The starting design is a 64-residue minibinder against the menaquinone-dependent protoporphyrinogen IX dehydrogenase of Wohlfahrtiimonas.

Target: MTALKVLIAYSSRFGHSLKIAETIGNVFTNHHIAVDIYNLEAAVTLPNSMKEYDAVIIIASIRYGKFHKNLHAFIASHKEDLQNCLDVFIPVSLTARKPHKRLLENNHYVNKFLTEVNWQSSKINIMPGALEYPKYNILDRSMIKFIMWMTKGEMDTSKTIDYTDWNQVNLLAQEVYSLLYSKNI

Starting design: MSVDFSNMTKEEMDEYLEDVKENYGIIVAFASLMEIYLEAKKNGNDEDYEDLFDDFAEKYLYPQ

Computed backbone of the complex, before any changes:
């Protein structure tokens, strides 16, 4: 019997995907599963060989319609290893605050990315992120405010609004834990 | 320049807005998005344009 080990790789500009990674990681460590949290945007190598992980969870925000180039490189470099473990993809986007946008068939940018990298993960969960007005430049903030007015969203540019359903994040972590446990039984 | 939006599919509108953005920049593309909405509203057909606005923002504005 070997201890289970999980990699949680994340990509985000303002740290919201890191918050998701830490929440999921805490569920695993509470179940005595070893967790490595890895910043895809950092200029460092993985702490361990990909073959050491029983699951790989990838949490990445959509930034100006694209995922970070280091996510592309990561998937391309590790595709064989990902096929041999429980790989979970968690795209994070503001449009996913609307439930119909959490369905893969309704998310063009996630589908485009998966086609480009030819990656079929074991599980995909599209999640809403946060509207972080104070962190945006003036032009972006103004146009985003107008979009939110047109879509009946939050217009107070002094606010940060967290659209993430943290109960669903915890439920996903427990689901992955259950899949790991059943796979090793 | 006068463009008839009433016969465009969502895919055609997306291609049009991308072309405007590439040739004229984000502010002109945003103004074109507003023209599409205002024409649909004038014709009483603004039902699905919230997604058009949100998809535009995902592609060009949301810095998540």
């Amino acid at each position: 019997m070997t201890a289970l080990k999980v990699l949680i790789a994340y990509s985000s500009r303002f740290g919201h995907s890191l918050k998701i990674a830490e929440t999921i990681g805490n569920v695993f460590t509470n179940h005595h599963i070893a967790v490595d949290i890895y910043n895809l945007e950092a200029a460092v190598t993985l702490p361990n060989s990909m073959k050491e992980y029983d699951a790989v969870i990838i949490i990445a925000s959509i930034r100006y319609g694209k995922f970070h180039k280091n996510l592309h490189a990561f998937i391309a470099s590790h595709k064989e290893d990902l096929q041999n473990c429980l790989d979970v993809f968690i795209p994070v986007s503001l449009t996913a605050r609307k439930p119909h946008k959490r369905l893969l068939e309704n998310n063009h940018y996630v589908n485009k990315f998966l086609t480009e990298v030819n990656w079929q993960s074991s599980k995909i969960n599209i999640m809403p992120g946060a509207l972080e007005y104070p962190k945006y430049n003036i032009l972006d903030r103004s146009m985003i405010k107008f979009i939110m007015w047109m879509t009946k969203g939050e217009m107070d540019t002094s606010k940060t609004i967290d659209y993430t359903d943290w109960n669903q994040v915890n439920l996903l972590a427990q689901e992955v834990y259950s899949l790991l446990y059943s796979k090793n039984i | 320049m006068s463009v008839d939006f009433s016969n465009m599919t969502k895919e055609e509108m997306d291609e049009y807005l991308e072309d405007v953005k590439e040739n004229y920049g984000i502010i002109v593309a945003f103004a074109s998005l507003m023209e599409i909405y205002l024409e649909a509203k004038k014709n009483g057909n603004d039902e699905d344009y919230e997604d058009l606005f949100d998809d535009f923002a995902e592609k060009y504005l949301y810095p998540q």

All structures and binding effects described here are computed rather than measured.

The binder's second and third helices lay nonpolar side chains against the target's helical stretch from L139 to M150. Acidic residues on the third helix pair with target R97, K98, K101 and K152, and the binder's tail, Y62 to Q64, reaches in among target loops. Each round mutates the reference, the best design so far, which stays unchanged unless stated otherwise.

## Round 1: E50->L and K59->E

Binder E50 forms salt bridges with target K98 and K152, while binder K59 rests on target Y109. With both replaced, predicted affinity decreases. L50 makes only glancing contacts, and E59 adds a hydrogen bond to target Y109. An acid exchanged for a greasy residue, or a new acid on an already acidic helix, could each be responsible.

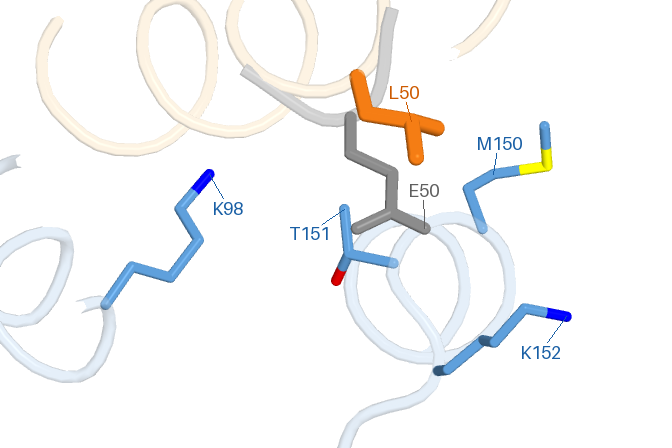
E50->L near target K98, T151 and K152, with the old side chain gray, the new one orange and target residues blue. Here and below, any dashes link polar atoms that lie close in one sampled model; the text counts only contacts that most of the models share.

## Round 2: E50->S and P63->S

Binder E50 is mutated again, together with P63, which packs against target R13, F14, Y64 and Y136. The pair is predicted to be neutral. S63 hydrogen-bonds to target R13 and, through its backbone, Y136. S50 gives up both salt bridges, so these are either dispensable or compensated.

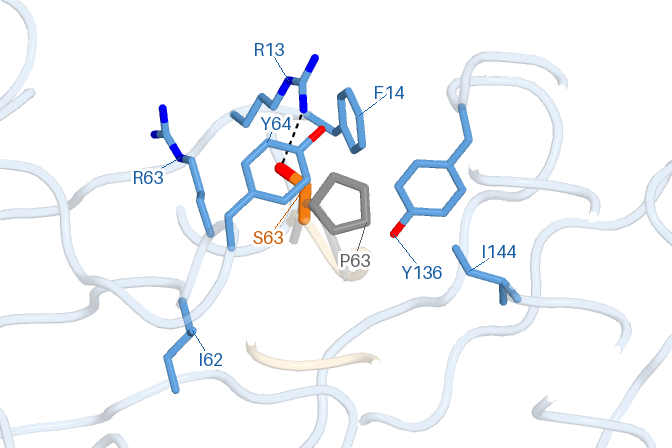
P63->S among target R13, F14, Y64 and Y136.

## Round 3: K59->L

Binder K59, lying against target Y109, becomes leucine. This is predicted to be deleterious. L59 still packs on the same ring, so the contacts do not explain the loss; the site may prefer a polar tip.

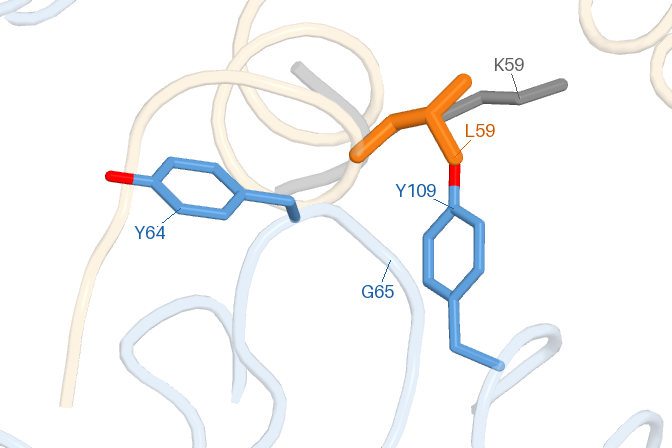
K59->L beside target Y64, G65 and Y109.

## Round 4: P63->S

The binder proline touching target R13, F14, Y64 and Y136 is now replaced alone. Predicted affinity is essentially unchanged. S63 again bonds to target R13 and Y136, which plausibly offsets the packing lost with the proline ring.

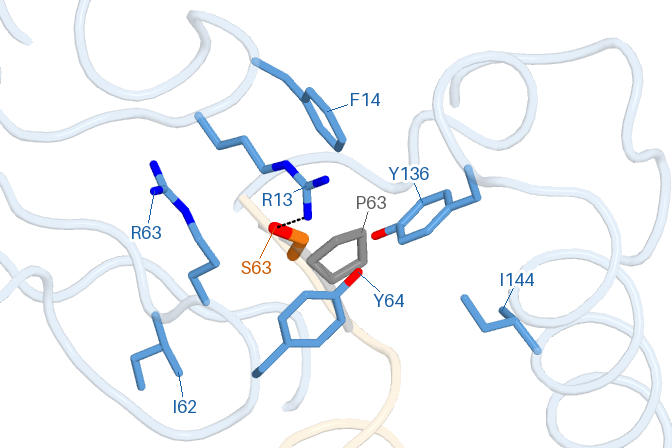
P63->S alone, near target R13, F14 and Y136.

## Round 5: F30->W

Binder F30 sits on target M143, F146 and I147. Tryptophan here is predicted to be harmful. W30 loses target F146, and binder I26 loses target M143. Despite new contacts elsewhere, the larger ring appears to fit this patch less well.

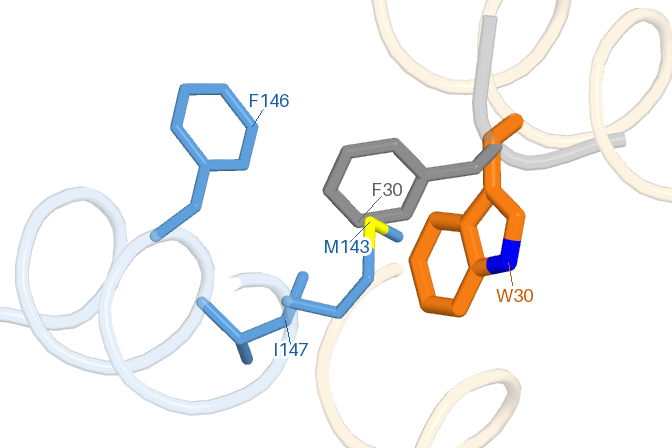
F30->W against target M143, F146 and I147.

## Round 6: Y37->I and E58->K

Binder Y37 covers target M150, while binder E58 packs on target I62, T95 and Y109 and shares a backbone hydrogen bond with G65. Predicted affinity decreases sharply, and the variant cannot be placed reliably on the target. Reversing a charge so central to the interface is a plausible cause, but Y37->I may contribute.

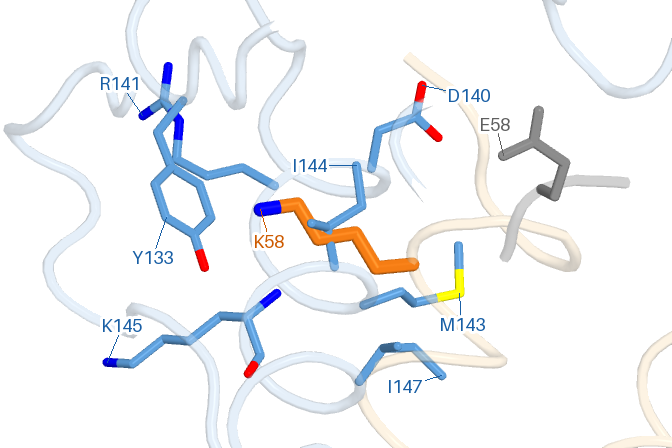
E58->K, with the variant laid onto the reference pose, near target D140, M143, I144 and I147.

## Round 7: K59->R

Arginine replaces the binder lysine on target Y109 and is predicted to be harmless. R59 keeps that packing and adds hydrogen bonds to target Y109 and the G65 backbone. As another long, basic residue, it seems simply to fill the same role.

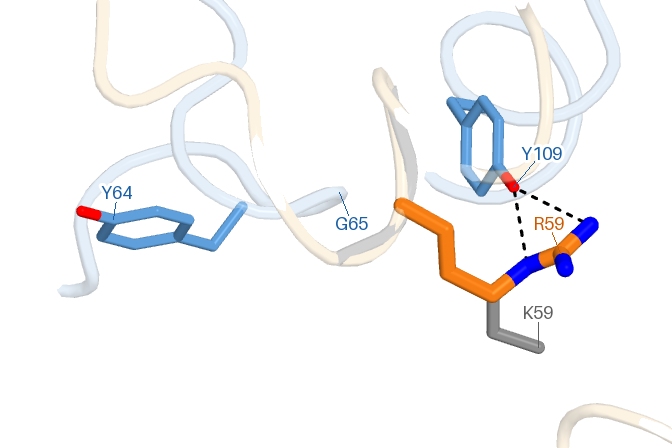
K59->R next to target G65 and Y109.

## Round 8: A57->G

Binder A57, in the third helix, packs on target I147. Removing its methyl group is predicted to be beneficial, and the variant becomes the reference. G57 only grazes target I147, while binder F53 gains contact with target F146. Glycine usually destabilizes a helix, but here it may let the two surfaces settle closer.

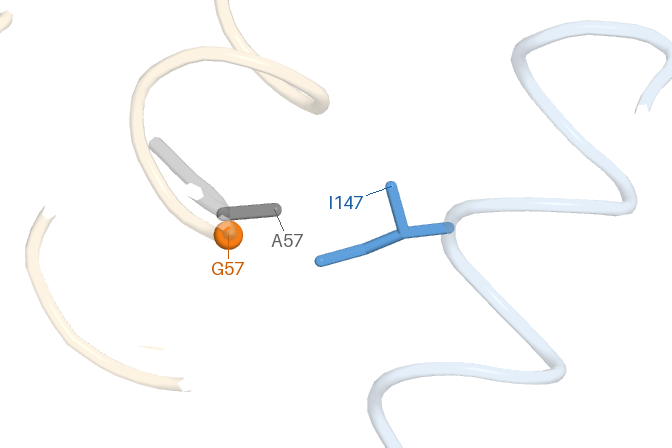
A57->G opposite target I147.

## Round 9: Y60->H

Binder Y60 only brushes target Y64. Histidine is predicted to be neutral. Its contact is equally marginal, suggesting that this side chain contributes little to the interface.

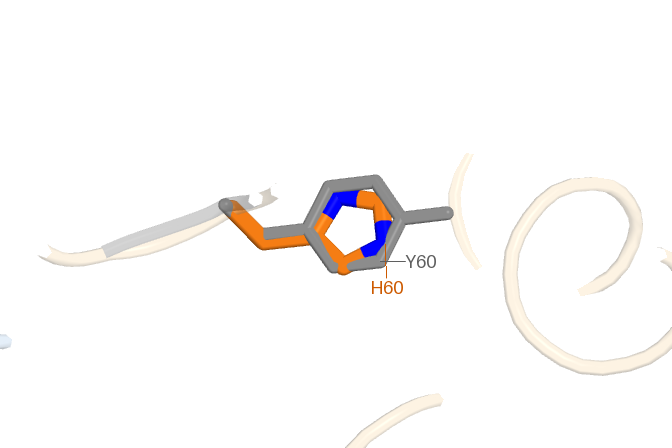
Y60->H, with no target residue close enough to be drawn.

## Round 10: Q64->W

The binder's terminal Q64 packs on target L94 and hydrogen-bonds with R13, S61 and A130. Tryptophan is predicted to be strongly deleterious. W64 packs on target H16, G129 and A130 and keeps the S61 bond, but loses the other two. A bulky ring probably cannot stand in for a slim amide in this recess.

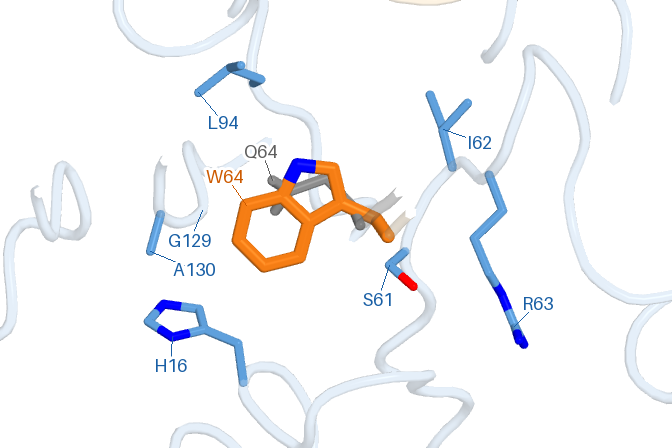
Q64->W among target H16, S61, L94, G129 and A130.

## Round 11: I27->V

Binder I27 touches target L139 from the second helix. Shortening it leaves predicted affinity about the same. V27 still reaches that leucine, so the extra carbon appears unnecessary.

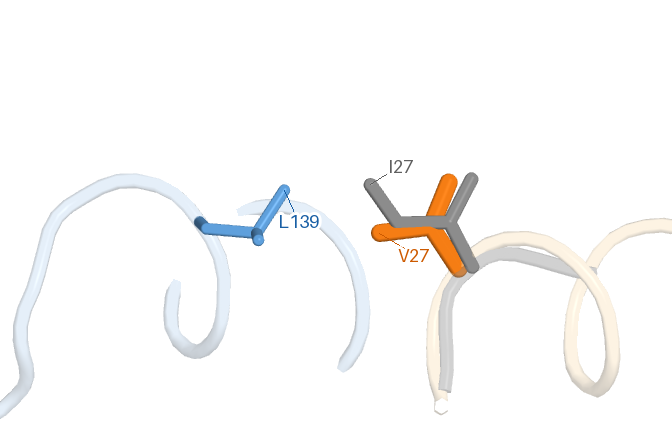
I27->V against target L139.

## Round 12: Y37->Q and E58->D

Binder Y37, on target M150, and binder E58, against target I62, G65, T95 and Y109, change together. The result is predicted to be harmful. Q37 retains its contact, while D58 leaves target I62 and G65 for hydrogen bonds with S93, L94 and T95. The binder's tail also loses contacts with target Y64. The shorter acid may pull this region out of register, though the missing aromatic ring could also matter.

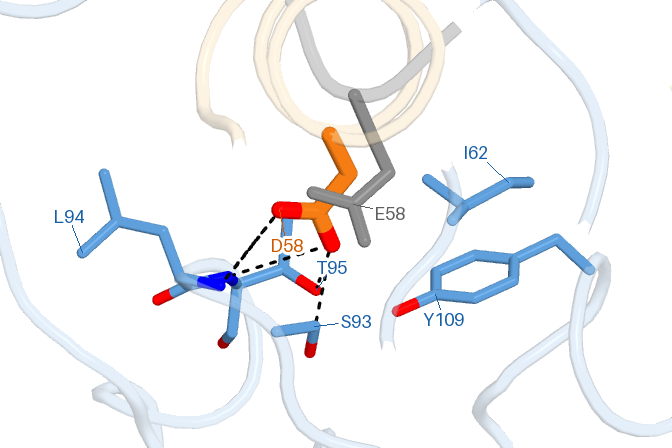
E58->D near target I62, S93, L94, T95 and Y109.

## Round 13: D51->E and P63->S

Binder D51 pairs with target K98 and hydrogen-bonds to H100, and binder P63 lies against target R13, F14, Y64 and Y136. Predicted affinity increases, and both mutations enter the reference. E51 switches to a salt bridge with target K101, S63 bonds to target R13 and Y136, and binder Q64 gains a backbone bond with target I62. The earlier neutral prediction for P63->S hints that the longer acid matters, but D51->E is not tested alone.

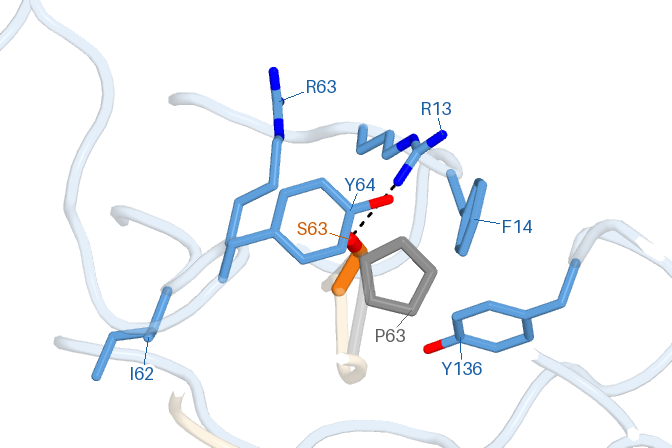
P63->S beside target R13, F14, I62 and Y136.

## Round 14: Q64->N

Binder Q64 now hydrogen-bonds with target S12, R13, S61, I62 and A130. Asparagine is predicted to be harmless. N64 keeps the S12 and A130 bonds and trades the others for backbone bonds with target F14, G15 and H16. Unlike tryptophan, a smaller amide seems able to find an equivalent arrangement.

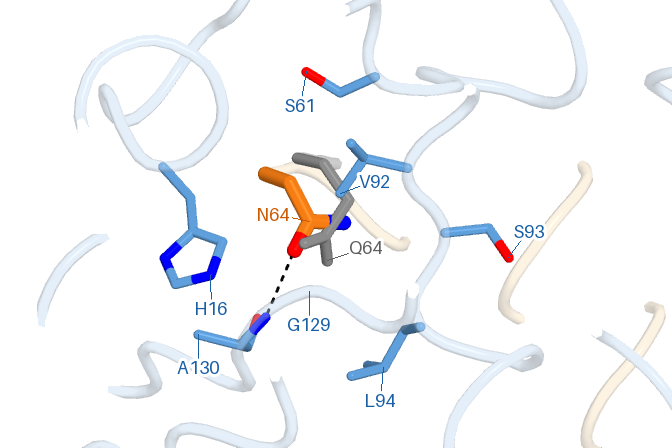
Q64->N among target H16, S61, V92 and A130.

## Round 15: K59->S and Y62->F

Binder K59 rests on target Y109, and binder Y62 packs on target L94, I144 and M148. No clear change in affinity is predicted. S59 hydrogen-bonds to target Y109, while F62 keeps the tyrosine's contacts and adds target I147. Position 59 apparently tolerates a small polar residue, and position 62 seems to rely on its ring.

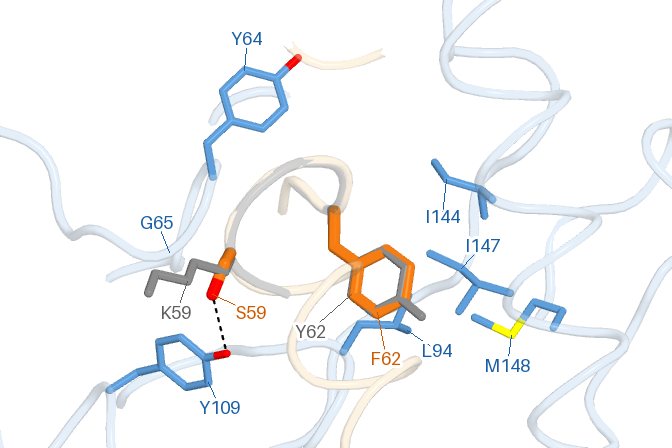
Y62->F and K59->S near target L94, Y109, I144, I147 and M148.

## Round 16: E47->D and Q64->N

Binder E47 lies in a loop without lasting target contact, whereas binder Q64 bonds with target S12, R13, S61, I62 and A130. Together the mutations are predicted to be neutral. D47 remains unengaged and N64 repeats its contacts from round 14, consistent with the loop mutation having little effect.

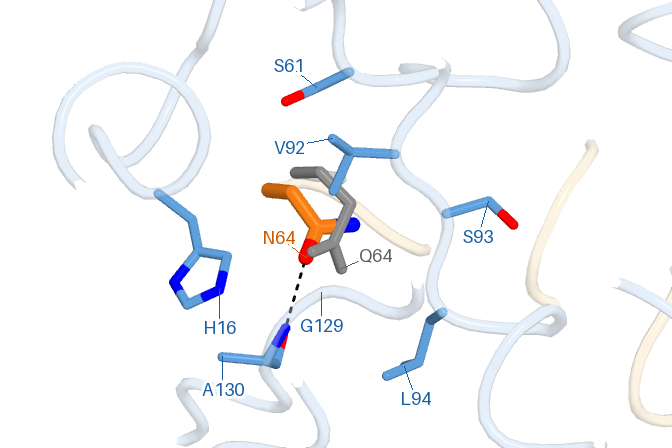
Q64->N near target H16, S61, G129 and A130.

## Round 17: L38->F and Y62->F

Binder L38 makes no consistent target contact, and binder Y62 sits on target L94, I144 and M148. Predicted affinity holds steady. F38 reaches target F146 without evident benefit, and F62 preserves the packing, again suggesting that the hydroxyl is dispensable.

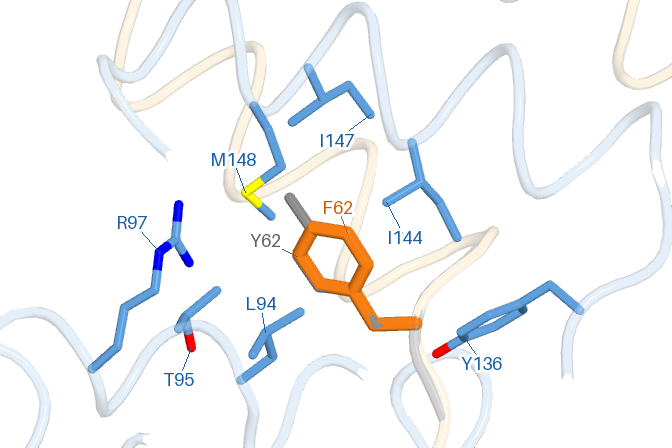
Y62->F against target L94, I144 and M148.

## The resulting design

The best design is the reference from round 13, carrying D51->E, A57->G and P63->S. Its interface is modelled with confidence, and its predicted affinity is far higher than that of the starting design.

Final design: MSVDFSNMTKEEMDEYLEDVKENYGIIVAFASLMEIYLEAKKNGNDEDYEELFDDFGEKYLYSQ

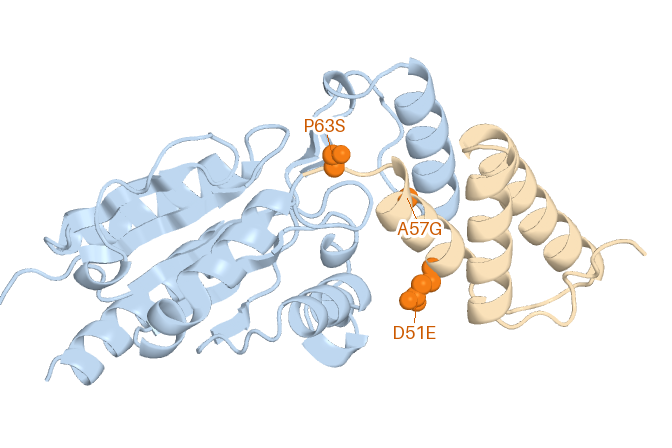
The final complex, with the target pale blue, the binder pale orange and the side chains that differ from the start as orange spheres.

The predictions favor a closely fitted nonpolar face over the target's L139 to M150 stretch, supplied by binder I26, I27, F30, M34, Y37, F53 and L61. On the binder, position 30 suits phenylalanine over tryptophan, 57 suits glycine over alanine, and 62 accepts tyrosine or phenylalanine against target L94, I144 and M148.

Beside this face, binder acids E51, D54 and D55 meet target R97, K98 and K101, while E58 nestles against target T95 and Y109. Binder E58 and Y37 are best kept, although they were only changed together. In the tail, the models accept serine at 63 and either glutamine or asparagine at 64. Position 59 tolerates lysine, arginine and probably serine. The predictions argue against leucine at 59, the pairing of L50 with E59, and above all tryptophan at 64 or the pairing of I37 with K58.